The target was a GLPGLI family protein from Chryseobacterium, possibly a single domain of it, and the binder was a 72-residue minibinder.

Target sequence: MKFFISIFIFGSALISAQQTKILGDFSMKASSYSAKVFEKSDLNIYYQFKFLKDAKISQNPREGLCVLQIGENYSKFSDTKTLAKDSLSEKFSHLESVGVKEMNQLFTYNPLWTMESLKSTVDKKVTYQKRYKTKYEYEEIQSELKWQLHNESKKILDYSCKKATVKYRGREFIAWYTMEVPINNGPYVFEGLPGLILELEDSQNKYHFIAVRIDKKPMDIYLRNDKEILRISRAKFREVEKTYHDNPGAFHGKAVNEDGSPMVVKSKPLLYDPFELE

Starting binder: MRVKLIAENHGDEYELNAFDADTGEDTGITFYFFYDLDEFHFVIQQEGKKEYETFQTFNELLLRAVEVVQNS

The site combined a target strand, Asp25 to Ser27, which paired with the binder's first strand, and a largely hydrophobic patch formed by Phe26, Met28, Val100, Met103 and Phe107. Target loops around Lys133 and His252 added further contacts. All structures and effects described here were computed, and none was confirmed by experiment.

## Mutant 1

F42L, K50R and F58Y together sharply decreased predicted affinity relative to the starting design, the initial reference. On the binder's helix, Phe58 had nestled among target Phe26, Val100, Met103, Asn104 and Phe107. Tyr58 lost Val100 and Asn104, perhaps because its hydroxyl fitted poorly there. In a binder loop, Arg50 kept most of the lysine's contacts but lost backbone pairing with target Val264, as did binder Gly48. Position 42 made no lasting contact in either form.

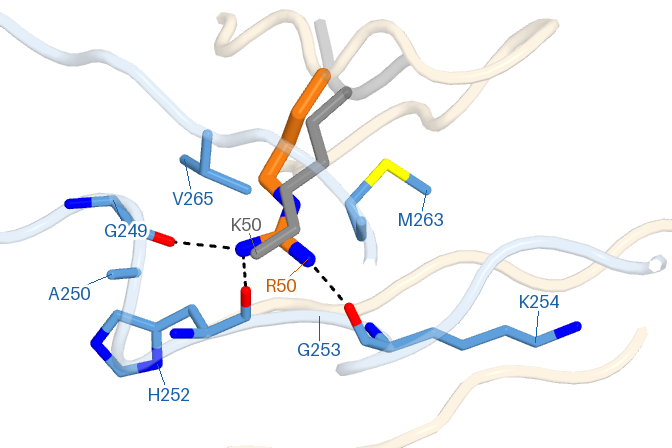
K50R near target Gly249, His252 and Lys254, with the old side chain gray, the new one orange and target residues blue. Only one of the repeated predictions is pictured each time, with dashes for its possible hydrogen bonds; the text follows the consensus of the predictions, so the two can differ.

## Mutant 2

N9Q with L63A was predicted to be beneficial and became the reference. On the first strand, the longer Gln9 preserved the asparagine's contact with target Met28 and hydrogen bond to Ser31. Ala63, on the helix, gave up a contact with target Gln19, while binder Val3 gained backbone pairing with Asp25. That extra pairing may have helped, but neither swap could be credited alone.

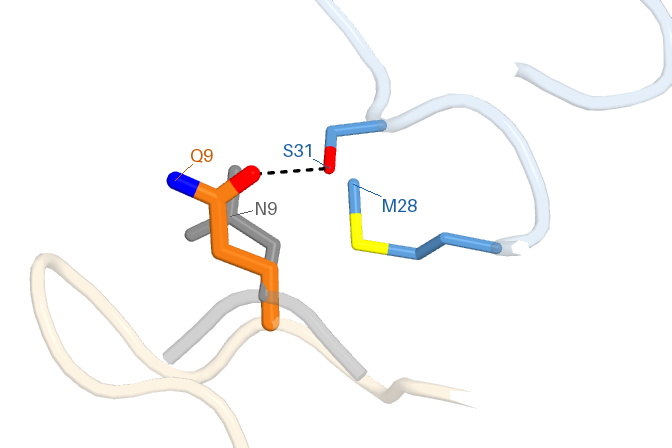
N9Q beside target Met28 and Ser31.

## Mutant 3

N17D, E60Q and R64Y were predicted to be neutral and were not kept. These strand and helix positions had no persistent target contact before or after, which probably explained their tolerance of altered charge.

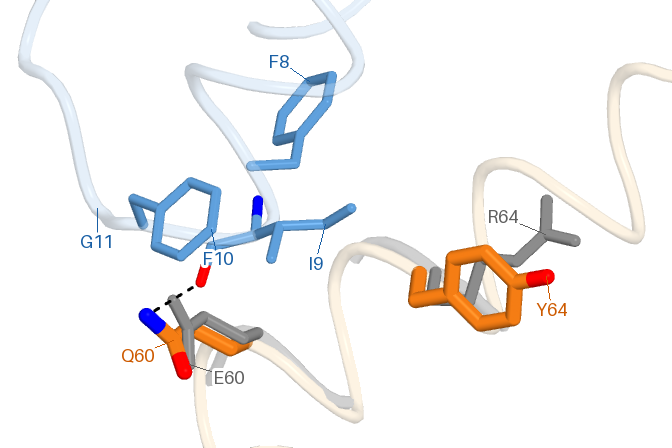
E60Q and R64Y, shown with target Phe8 through Gly11.

## Mutant 4

The mutant carrying L5F and D12M underperformed the reference in silico. Phe5 retained the strand pairing and added contact with target Phe26. Binder loop residue Asp12 had lain against target Arg131 and Lys133. Methionine stayed there and also reached Tyr132, but lost the side-chain hydrogen bond to the Lys133 backbone. Removing a negative charge beside basic residues plausibly outweighed the added packing.

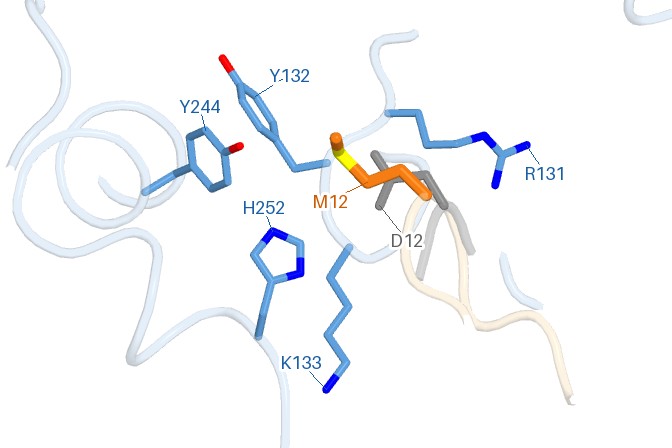
D12M near target Arg131, Tyr132 and Lys133.

## Mutant 5

Predicted affinity was essentially unchanged by E51I and L62Y, so the reference stood. Ile51 lost only a marginal loop contact with target Lys266. On the helix, Tyr62 kept the leucine's contact with target Phe26, reached Val100 and hydrogen-bonded to the backbone of Gly24 and Asp25. The binder shifted, however, and losses such as Gln9 leaving target Met28 may have offset these gains.

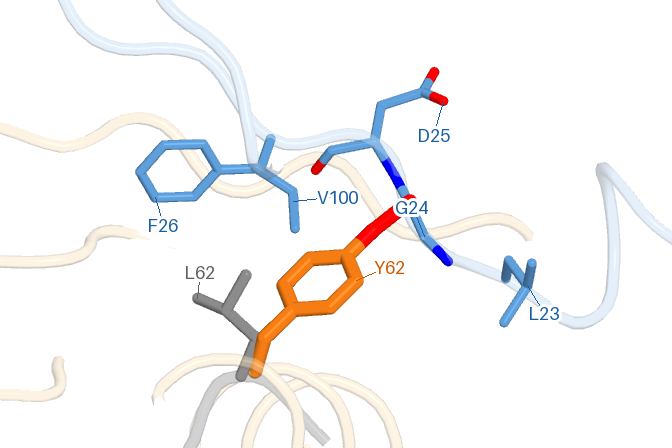
L62Y with target Gly24, Asp25, Phe26 and Val100.

## Mutant 6

K4Y plus N59W was predicted to be deleterious. Tyr4 rested on target Asp25, which the lysine had only grazed. Trp59 traded the helix asparagine's hydrogen bond to target Asn104 for contact with Val100. Binder Phe58 also lost Asn104, and Val3 lost its strand pairing, suggesting that the added bulk disturbed neighbouring interactions.

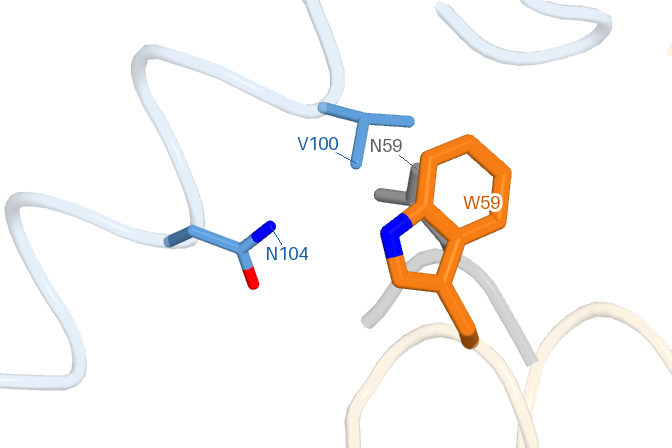
N59W beside target Val100 and Asn104.

## Mutant 7

Predicted affinity fell steeply with L5D, F34S and Y52E. Asp5 kept its backbone pairing, although it placed a charge near acidic target Asp25. On the third strand, Ser34 scarcely reached target His252, against which the phenylalanine had packed. Glu52 lost the loop tyrosine's hydrogen bond to Gly249 and its packing on Gly249 and Lys266. Removing both aromatic rings was a likely contributor.

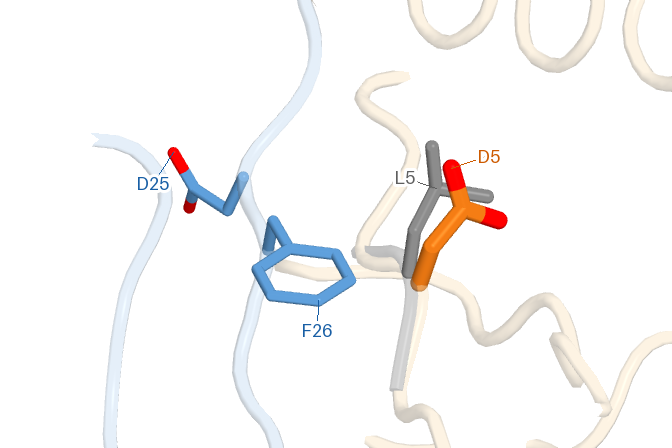
L5D near target Asp25 and Phe26.

## Mutant 8

L5V, F34H and L62A underperformed by a wide margin in silico. The original residues had paired with the target strand and contacted His252 and Phe26, respectively. The mutant could not be placed reliably on the target, so its contacts offered no explanation, though every swap reduced hydrophobic bulk.

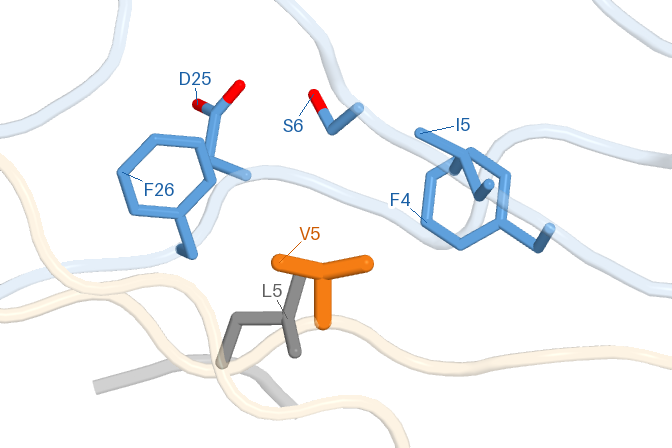
L5V, shown with target residues including Asp25 and Phe26.

## Mutant 9

Combining K4Q, F40I and Q70M decreased predicted affinity. Gln4 remained peripheral, and Met70 lost a faint contact with target Leu23. On the fourth strand, Ile40 touched target Phe107 as the phenylalanine had. Binder Phe58 lost Asn104 while Phe33 gained Met103, but these small changes did not clearly account for the result.

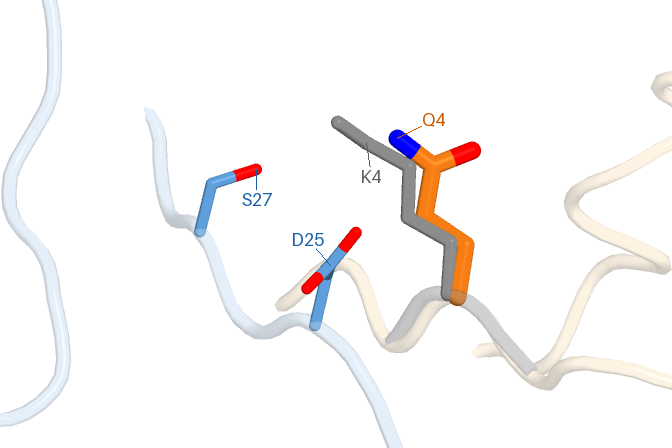
K4Q beside target Asp25 and Ser27.

## Mutant 10

With F40E, R64Y and E67S, predicted affinity increased, and this mutant became the reference. Position 40 left target Phe107, and its new carboxylate formed a salt bridge with target Arg62. The binder shifted so that its Leu37 hydrogen-bonded to Arg62 through the backbone and touched Asn110, while its Gln45 lost Gly253 and Lys254. Helix positions 64 and 67 made no stable target contact, making Glu40 the likeliest cause, although it was never tested alone.

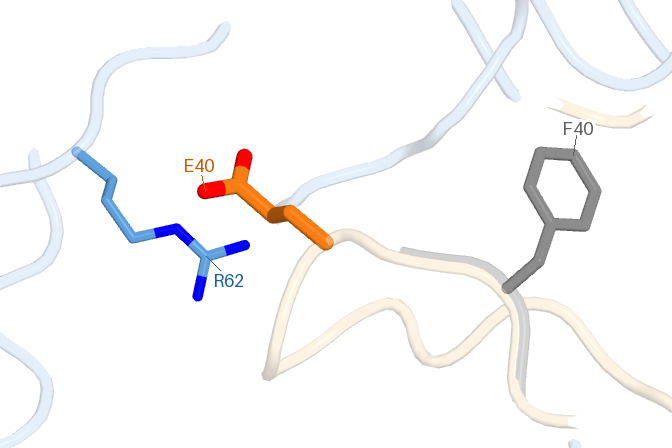
F40E beside target Arg62, with the old binder laid onto the new pose.

## Mutant 11

A7K and Y35Q were predicted to be strongly deleterious. Ala7 had fitted against target Phe26 and Met28 and paired with the Ser27 backbone, whereas lysine kept only Met28. Gln35 stayed on Phe107 and hydrogen-bonded to Lys85 and Asn110, but the binder moved and its Leu5 also lost Ser27. A long, charged side chain at position 7 may have pried the paired strands apart.

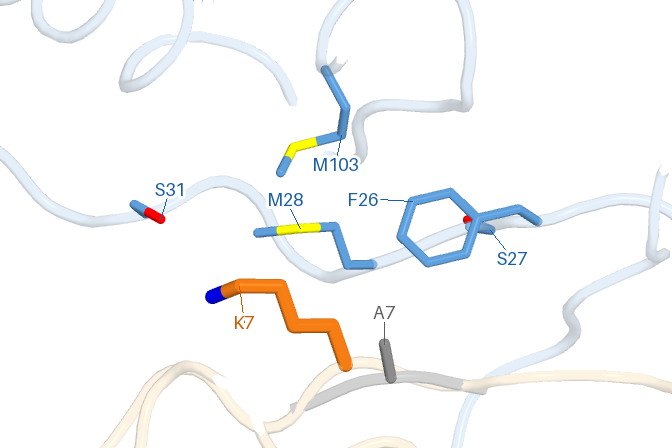
A7K near target Phe26, Ser27 and Met28.

## Mutant 12

A large drop in predicted affinity followed E13Y, F34Y and N59E. On the second strand, Glu13 had formed a salt bridge with target Lys133 and hydrogen bonds to His252 and Gly253. Uncharged Tyr13 held only His252. Tyr34 moved from His252 to Val265 and Lys266, while Glu59 preserved the bond to Asn104. Binder Asp12 also lost Arg131 and its Lys133 backbone pairing, so disruption of this charged cluster probably contributed.

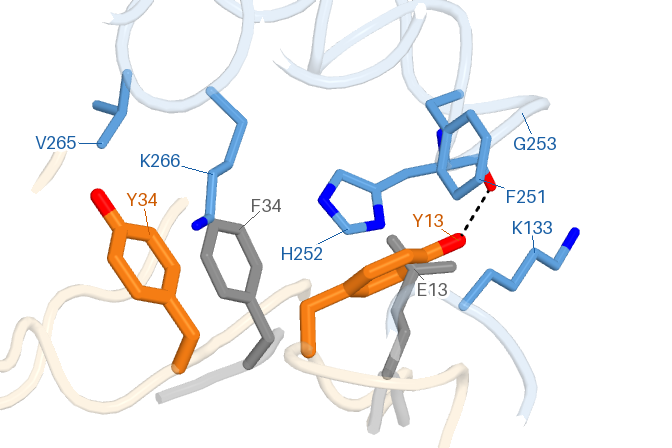
E13Y and F34Y with target Lys133, His252, Val265 and Lys266.

## Mutant 13

Pairing A7K with L16F greatly decreased predicted affinity. Lys7 lay against target Phe26, Met28 and Met103 but again lacked the Ser27 backbone bond. Phe16, on the second strand, kept the leucine's contact with Phe26, yet binder Phe58 and Leu62 both lost that residue. The larger side chains may have crowded the helix away.

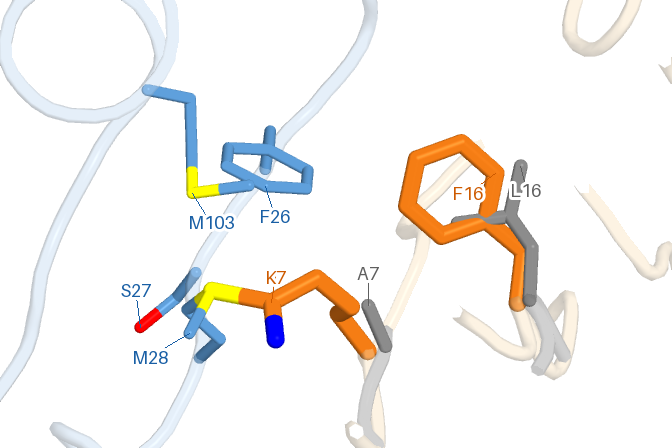
A7K and L16F around target Phe26, Met28 and Met103.

## Mutant 14

The L37Q, E39W and F58W mutant fell far below the reference in silico. In the binder loop, Gln37 kept the backbone bond to target Arg62 but lost the leucine's packing on Asn110 and Pro111. Trp39 forfeited the glutamate's salt bridge with Lys53. Trp58, like Tyr58 earlier, lost Val100. New salt bridges elsewhere, to target Lys254 and Lys266, apparently did not compensate.

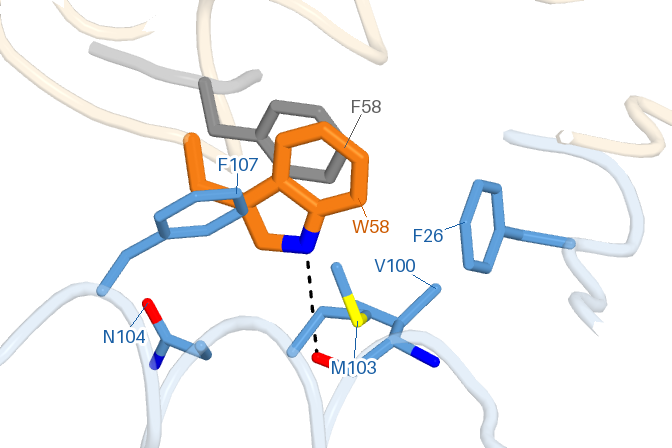
F58W among target Phe26, Val100, Met103, Asn104 and Phe107.

## Mutant 15

L5F with F34W was predicted to be neutral and was not adopted. Phe5 again kept the strand pairing and touched target Phe26, while Trp34 preserved the packing on His252. This tolerance of Phe5 pointed to D12M as the liability in mutant 4, although the reference and partner swap differed.

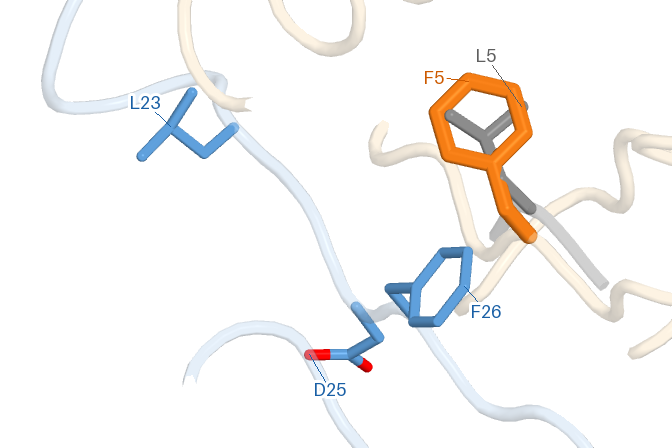
L5F near target Leu23, Asp25 and Phe26.

## The final design

Mutant 10 was the best overall, carrying N9Q, L63A, F40E, R64Y and E67S. It far outperformed the starting design in silico, with a confidently predicted interface.

Final binder: MRVKLIAEQHGDEYELNAFDADTGEDTGITFYFFYDLDEEHFVIQQEGKKEYETFQTFNELLAYAVSVVQNS

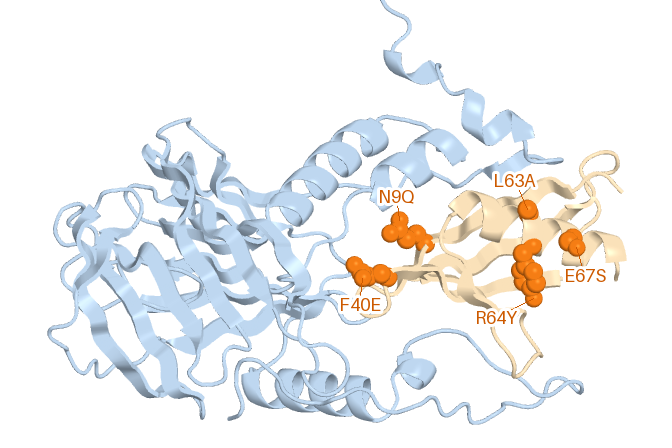
The final complex, with the target pale blue, the binder pale orange and side chains that differ from the start as orange spheres.

## What the predictions favored

The predictions favored unbroken backbone pairing between binder positions 3, 5 and 7 and target Asp25 and Ser27, with small alanine at 7 and leucine or phenylalanine at 5. Binder Tyr14, Leu16, Phe33, Tyr35, Phe58 and Leu62 covered the hydrophobic patch. Phenylalanine appeared to suit position 58 best, while 62 also accommodated tyrosine.

Around that patch, the favored design matched acidic side chains to basic target residues: Asp12 and Glu13 at Arg131 and Lys133, Glu39 at Lys53, and Glu40 at Arg62. It also kept Asn59 bonded to target Asn104, Leu37 against Asn110 and Pro111, and a large aromatic ring at 34 against His252, where phenylalanine or tryptophan served.

The predictions argued against lysine at 7, larger rings at 58, serine, histidine or tyrosine at 34, and loss of the acids at 12, 13 and 39. Because every mutant combined swaps, these preferences remained inferences.